# Design review: an antibody Fv against a Sphingomonas PqqD family protein

The starting design is an antibody Fv modelled against a PqqD family protein from an unclassified Sphingomonas. Nothing here is measured: structures and binding effects are all computational predictions.

Target: MPPETLTPTHRVSHGQQLLTAAAGAEVLMLSIDHSVYCGLDEIASDVWARLAQPMTIAELCDSMCMDYSGERDQILADLIELLTELRAHGIIDVV

Starting design: VH: EVQLQQSGTVLARPGASVKMSCEASGYTGTGSWIHWVKQRPGQGLEWIGAINPKYRIISYIQKFKGKAKLTAVTSTTSVYMELSSLTNEDSAVYYCTLPDEEIEEDYWGQGTLVTVSA VL: EIVLTQSPVTLSVTPGDSVSLSCRASRDMDNNVHWFQQTSHESPRLLIKYASTRMSGIPSRFSGSGSGTDFTLSINSVETEDFGMYFCQQGDPFGATFGGGTKLEIK

Backbone model:
């Protein structure tokens, strides 16, 4: 079943079965079930850290806007694009 | 129309390294994952890893961690895979693929043949 | 580690026969298994995604079924162009495991 398009009201969380470690500003991941290693860059790692508790994409965008410059609508669009790719790779889930 | 064009055949000696390329053309969507797959002659398919060039997220299956290195240039339709410390076991065809769930297409490069011989 | 086991390894048939190819997963995959075809000298192509969804342009003689750990690719009335290798793949978000393949060959 193809994944639905993400919207600001969708609630997102960390993907399951991931072991993580910090390496400076970046997060390193191991998928336990697949024995796959994955590294996130600084921005994706920041998004990961903010999702320590599940939240809606709108809430996550508001959190990002406190620390990043730019128009909210642009930050939201960029965030949805990133989250779509993170979800596609199992790094986050929609709950 | 999306096409994945891979670099040409490589003949290499044991212990050497090889770097191959995969260039996507005709692709206008958001950054997508480019996957790499190995196929030894007469054998099945082995997934190596994937790279999201836009967000610089890179993953490897355990067997290929340290053997393969995936890279891309910033904001590019080209990705690269480097294989190091080559042995005869690395002789194979290597494919790049672009599975795109939004447009429900599955694109494969034509493959790069690597032959390792003394 | 997820393992996909395909059977039979080789299937020899006459054009017009109907066949079923099996893929068993070592874990519950729900419907997240895909089927690829590879004919000689060409890259694999996706036939069926999510166990049963036929890709655009794939003839209706190909169908997929199954969920959980048992998956089947069926070819109703094999044509000469169908001979080649068939692989299942678990499509879990991290990618990546392929089965060992089933060779469909002319008897």
């Amino acid at each position: 079943m193809p994944p639905e398009t993400l919207t600001p009201t969708h609630r997102v969380s960390h993907g399951q079965q991931l072991l993580t470690a910090a390496a400076g500003a970046e997060v390193l991941m191991l998928s336990i079930d697949h024995s796959v290693y994955c590294g996130l860059d600084e921005i994706a790692s920041d998004v990961w850290a903010r999702l320590a508790q599940p939240m809606t994409i709108a809430e996550l965008c508001d959190s990002m806007c406190m620390d990043y410059s730019g128009e909210r609508d642009q930050i939201l669009a960029d965030l949805i694009e990133l989250l779509t790719e993170l979800r596609a790779h199992g790094i986050i889930d929609v709950v | 129309e999306v096409q994945l064009q891979q670099s040409g055949t490589v003949l290499a000696r044991p212990g050497a390294s090889v770097k191959m390329s995969c260039e996507a053309s005709g692709y206008t969507g958001t950054g997508s994952w480019i996957h790499w797959v190995k196929q030894r002659p007469g054998q099945g398919l082995e997934w190596i890893g994937a790279i999201n060039p836009k967000y610089r997220i890179i993953s490897y299956i355990q067997k290929f961690k340290g053997k393969a290195k995936l890279t891309a240039v910033t904001s590019t339709t080209s990705v690269y895979m480097e294989l190091s410390s080559l042995t005869n076991e690395d002789s194979a065809v290597y494919y790049c693929t672009l599975p795109d769930e939004e447009i429900e297409e599955d694109y494969w490069g034509q493959g790069t043949l690597v032959t390792v011989s003394a | 580690e997820i393992v996909l086991t395909q059977s039979p390894v080789t299937l020899s048939v006459t054009p017009g026969d109907s066949v079923s190819l099996s893929c068993r997963a070592s874990r519950d995959m729900d419907n997240n298994v895909h089927w690829f075809q590879q004919t000689s000298h060409e890259s694999p192509r996706l036939l069926i995604k999510y166990a049963s969804t036929r890709m655009s342009g794939i003839p209706s003689r190909f169908s997929g079924s199954g969920s959980g750990t048992d998956f089947t690719l069926s070819i109703n009335s094999v044509e000469t162009e169908d001979f080649g290798m068939y692989f299942c793949q678990q499509g879990d978000p991290f990618g990546a495991t392929f089965g060992g393949g089933t060779k469909l060959e002319i008897k």

Binder residues carry H: for the heavy chain or L: for the light chain, and target residues have no prefix. Numbering is sequential along each chain.

CDR-H2 and the adjoining framework run along a target strand, with backbone hydrogen bonds pairing H:I58 with G39, H:Y60 with Y37 and H:Q62 with S35. On a neighbouring helix, H:K54 forms a salt bridge with E81, and H:Y55 lies against E81, L82 and E85. In CDR-L3, L:F94 sits among residues including H34, V36 and H89.

## 1. Positions H:58 and L:95

The candidate with I to T at position H:58 and G to P at position L:95 loses predicted affinity relative to the start. It yields no reliable pose, so contacts cannot explain the loss or assign it to either mutation. Neither is kept.

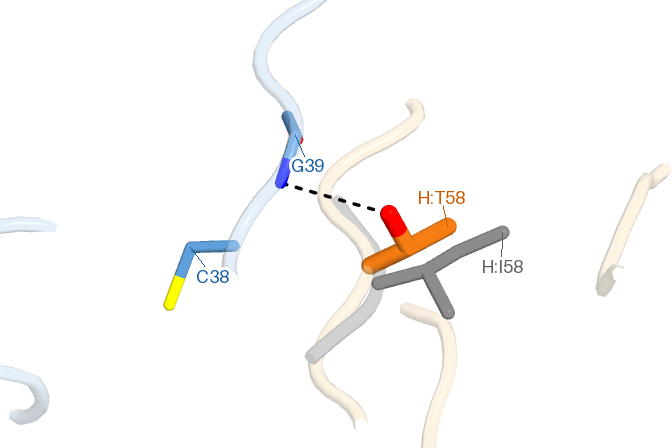
I to T at H:58 near target C38 and G39, with the old side chain gray, the new one orange and target residues blue. Only one of the repeated predictions is pictured each time, with dashes for its possible hydrogen bonds; the description keeps to bonds found in a majority of the models.

## 2. Positions H:55 and H:102

With Y to Q at position H:55 and E to L at position H:102 in place, predicted binding rises. Glutamine still touches L82 and E85 but gives up tyrosine's hydrogen bond and packing with E81. Elsewhere, L:F94 gains A88 while other light-chain contacts lapse. H:102, in CDR-H3, has no stable contact before or after. These changes do not clearly explain the gain, and both mutations carry forward.

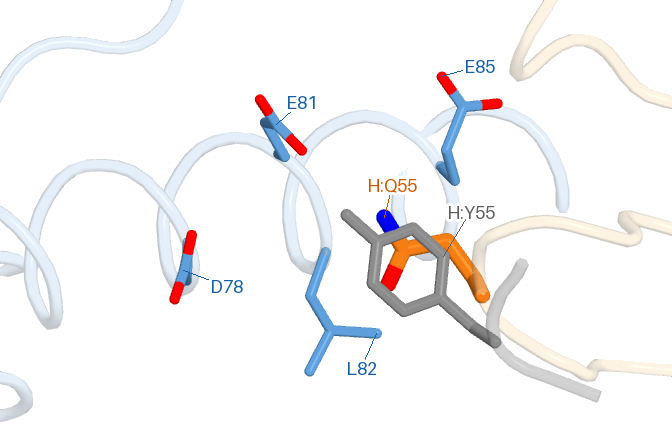
Y to Q at H:55, with target D78, E81, L82 and E85.

## 3. Position H:58

I to F at position H:58, placed in the best design so far, shifts predicted binding sharply for the worse. Isoleucine pairs with G39 through its backbone, whereas the mutant cannot be placed with confidence. A bulky ring may disturb the strand pairing. Isoleucine stays.

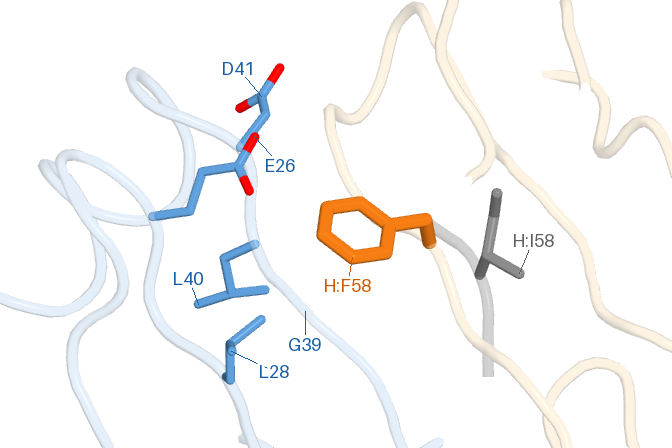
I to F at H:58, with target E26, L28, G39, L40 and D41.

## 4. Positions H:59 and L:50

S to F at position H:59 with Y to I at position L:50 is predicted to make a tighter binder than the best design so far. Phenylalanine loses serine's hydrogen bond to H89, retains packing with C38 and H89, and adds V36 and I91. L:50 loses a glancing contact with M1, and the H:N52 hydrogen bond to E85 disappears. Covering a largely nonpolar patch plausibly outweighs these losses, although the two mutations are not separated. Both carry forward.

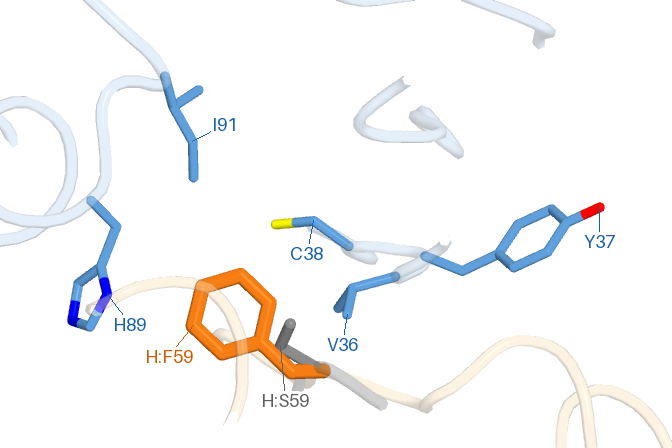
S to F at H:59, with target V36, Y37, C38, H89 and I91.

## 5. Position L:95

For G to P at position L:95, the direction of predicted binding is steeply upward. Glycine makes no lasting contact, while proline rests against S35 and V36. L:E1 also gains a backbone hydrogen bond to D33, and H:F59 loses I91. Proline probably supplies a compact packing surface while stiffening CDR-L3. The mutation, part of a losing pair in candidate 1, helps on its own in this background and is kept.

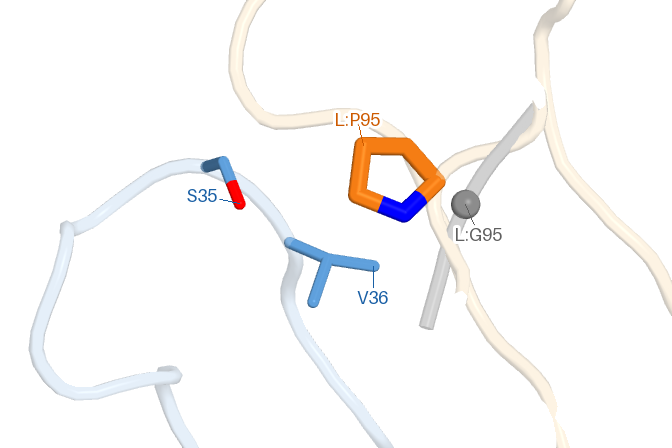
G to P at L:95, with target S35 and V36.

## 6. Position L:94

F to Y at position L:94 ranks below the best design so far in predicted binding. Tyrosine keeps H89 and adds V36, but L:P95 loses S35 and L:E1 loses its bond to D33. Accommodating the hydroxyl may nudge the light chain out of position. Phenylalanine stays.

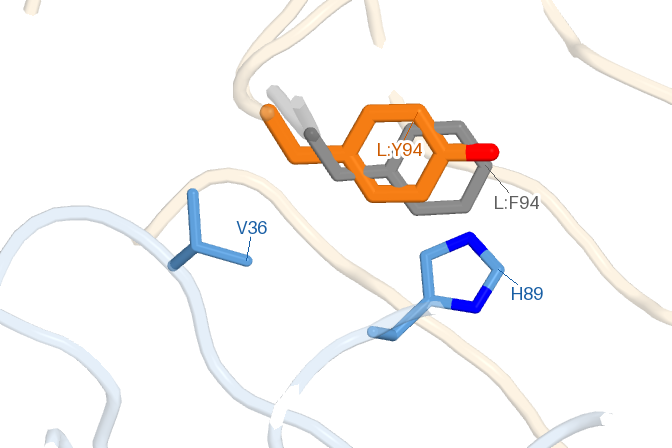
F to Y at L:94, with target V36 and H89.

## 7. Positions H:59 and L:30

The candidate with F to S at position H:59 and D to Y at position L:30 suffers a large loss of predicted affinity. No dependable pose emerges. Removing the ring that covers V36, C38 and H89 is the likelier cause, since L:D30 has no regular contact to lose. Both mutations are dropped.

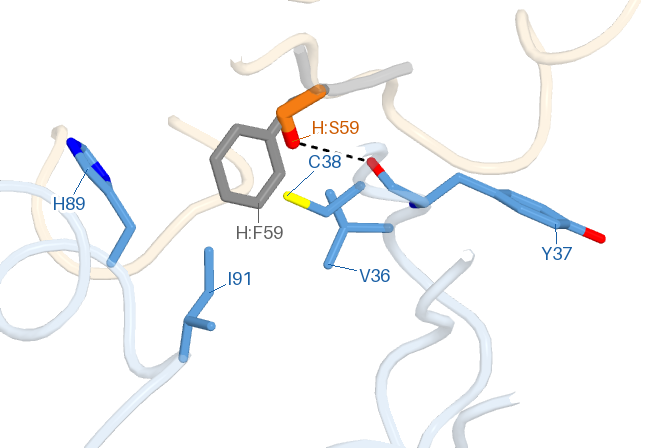
F to S at H:59, with target V36, Y37, C38, H89 and I91.

## 8. Positions H:57 and L:94

With I to T at position H:57 and F to Q at position L:94, predicted binding falls steeply. Threonine holds L40 but loses L86. Glutamine stays against H89 and adds backbone hydrogen bonds with H34 and A88. The pose shifts, breaking the H:K54 salt bridge to E81 and the H:W33 hydrogen bond to E85. The new polar contacts seem a poor substitute for two hydrophobic side chains, and neither mutation is kept.

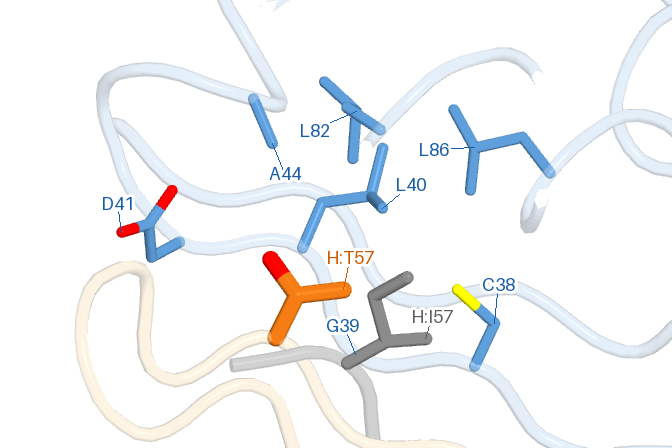
I to T at H:57, with target residues including L40, L82 and L86.

## 9. Positions H:59 and L:94

F to S at position H:59 and F to Y at position L:94, placed in the best design so far, shift modelled binding very unfavorably. Serine regains its hydrogen bond to H89 but loses V36. In an altered pose, tyrosine reaches P3, H34, E85 and A88, while H:K54 loses its salt bridge and H:I57 leaves L40. The extra contacts apparently cannot make up for the displaced CDR-H2, and the pair is discarded.

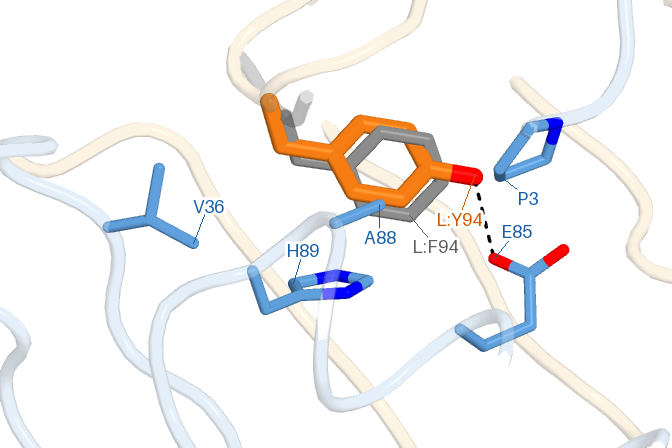
F to Y at L:94, with the old binder laid onto the new pose beside target P3, V36, E85, A88 and H89.

## 10. Positions H:58 and L:92

I to T at position H:58 with D to N at position L:92 is expected to make the binder neither tighter nor looser. Threonine preserves the backbone pairing with G39 and adds a side-chain hydrogen bond to that backbone. L:92 makes no stable contact either way. Being β-branched like isoleucine may let threonine suit the strand, which suggests that the loss in candidate 1 depends on context. The best design so far is unchanged.

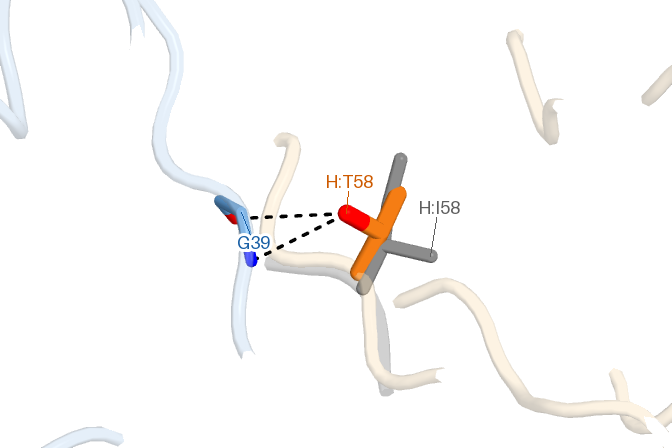
I to T at H:58, with target G39.

## 11. Positions H:30 and L:95

For T to E at position H:30 with P to F at position L:95, the direction of predicted binding is sharply downward. H:30, previously out of contact, now puts a negative charge near E81. Phenylalanine touches V36 but loses S35, and binder contacts with D33, L40 and L82 also lapse. Charge repulsion and the loss of proline's rigidity could each contribute. Neither mutation is kept.

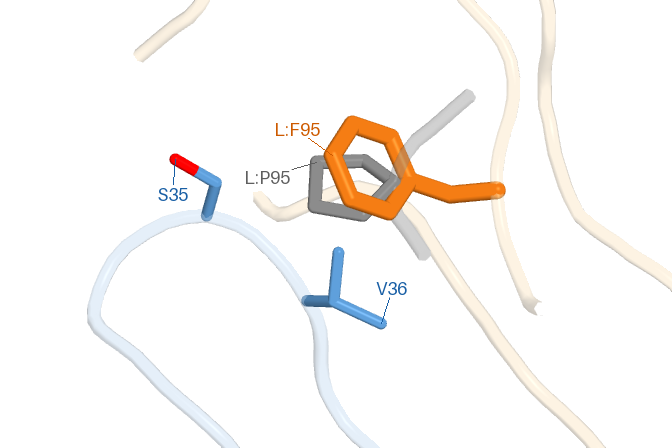
P to F at L:95, with target S35 and V36.

## 12. Positions H:59 and L:94

F to L at both position H:59 and position L:94 ranks far below the best design so far in computed binding. H:L59 still meets V36, C38 and H89, but L:L94 leaves H89 and only grazes V36. L:E1 loses its bond to D33, although H:R56 gains a salt bridge with D41. Hydrophobicity alone seems insufficient at one or both sites, perhaps because flat rings fit better against H89. Both phenylalanines stay.

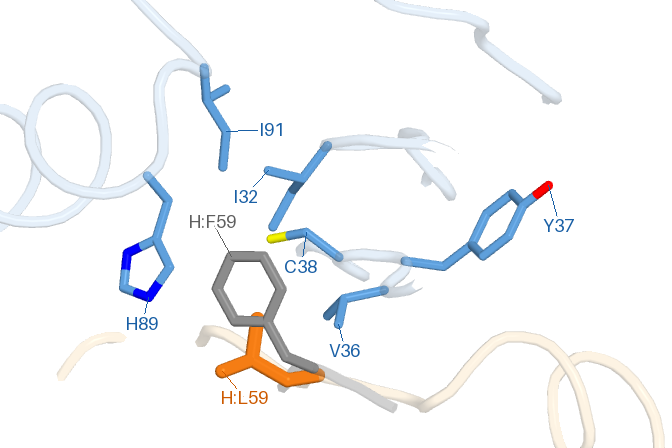
F to L at H:59, with target residues including V36, C38 and H89.

## 13. Position H:55

The candidate with Q to F at position H:55 roughly keeps its predicted affinity. Phenylalanine retains E81 and L82 and adds E85, while H:R56 forms a salt bridge with D41. The added contacts bring no clear benefit, so glutamine stays.

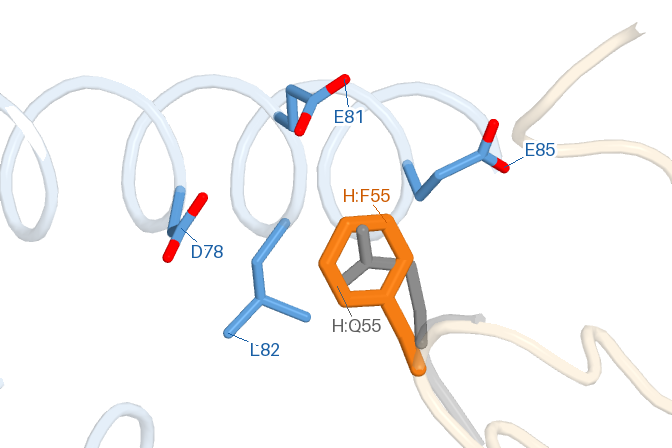
Q to F at H:55, with target D78, E81, L82 and E85.

## 14. Positions H:31 and H:59

With G to Y at position H:31 and F to N at position H:59, predicted binding falls a long way, and no trustworthy pose results. Asparagine is probably too small and polar to cover V36, C38 and H89. Tyrosine might also crowd a site where glycine just brushes E85. The causes cannot be separated, and both mutations are dropped.

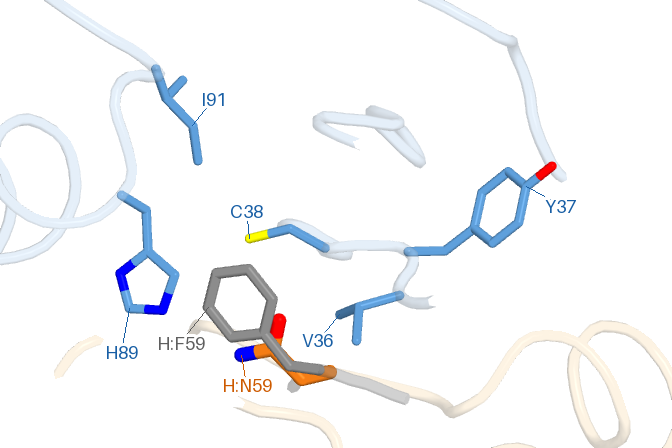
F to N at H:59, with target V36, Y37, C38, H89 and I91.

## 15. Position L:30

D to Y at position L:30, placed in the best design so far, leaves predicted binding about where it is. Neither side chain engages the target consistently, and the mutation is not kept. Its neutrality points to serine at H:59 as the source of the loss in candidate 7.

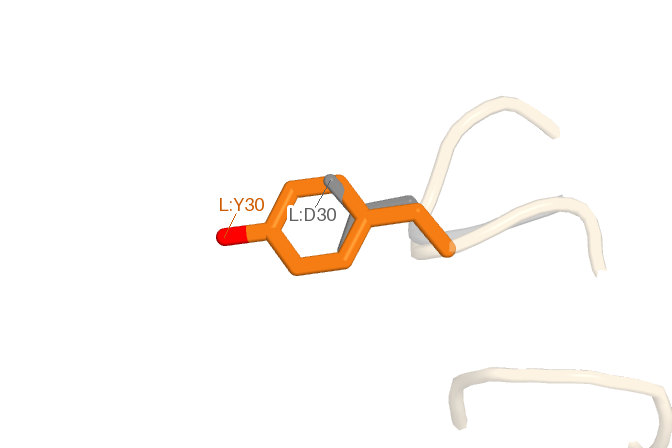
D to Y at L:30, with no target residue close enough to draw.

## The final design and what the target wants

Candidate 5 is the best overall, with predicted binding far above the start. It carries H:Q55, H:F59, H:L102, L:I50 and L:P95.

Final design: VH: EVQLQQSGTVLARPGASVKMSCEASGYTGTGSWIHWVKQRPGQGLEWIGAINPKQRIIFYIQKFKGKAKLTAVTSTTSVYMELSSLTNEDSAVYYCTLPDELIEEDYWGQGTLVTVSA VL: EIVLTQSPVTLSVTPGDSVSLSCRASRDMDNNVHWFQQTSHESPRLLIKIASTRMSGIPSRFSGSGSGTDFTLSINSVETEDFGMYFCQQGDPFPATFGGGTKLEIK

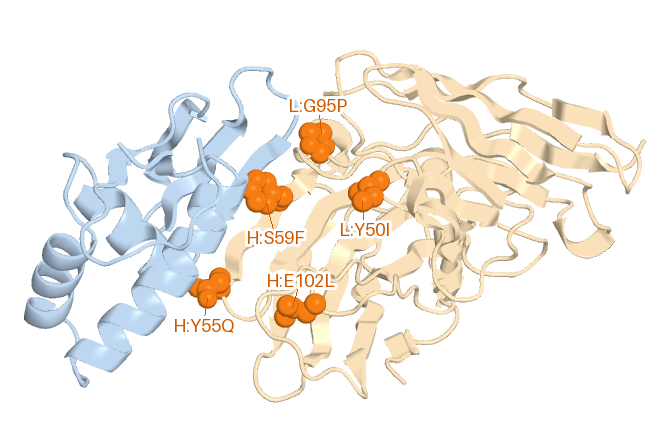
The final complex, with the target pale blue, the binder pale orange and side chains that differ from the start as orange spheres.

The predictions favor backbone pairing from H:58, H:60 and H:62 to target G39, Y37 and S35, with close nonpolar packing alongside. Proline at L:95, against S35 and V36, has the clearest individual support. Phenylalanine is preferred at H:59, over V36, C38 and H89, and at L:94, beside H89. The favored pose also places hydrophobic H:I57 against L40 and L86, and meets the acidic helix through H:K54 at E81 and H:W33 at E85. H:55 accepts glutamine or phenylalanine, and H:58 takes isoleucine or, in the improved background, threonine.

The predictions argue against phenylalanine at H:58, tyrosine at L:94 and small polar residues at H:59. On weaker evidence from paired mutations, they also discourage a polar H:57, a nonaromatic L:94, a bulky L:95 and negative charge near E81.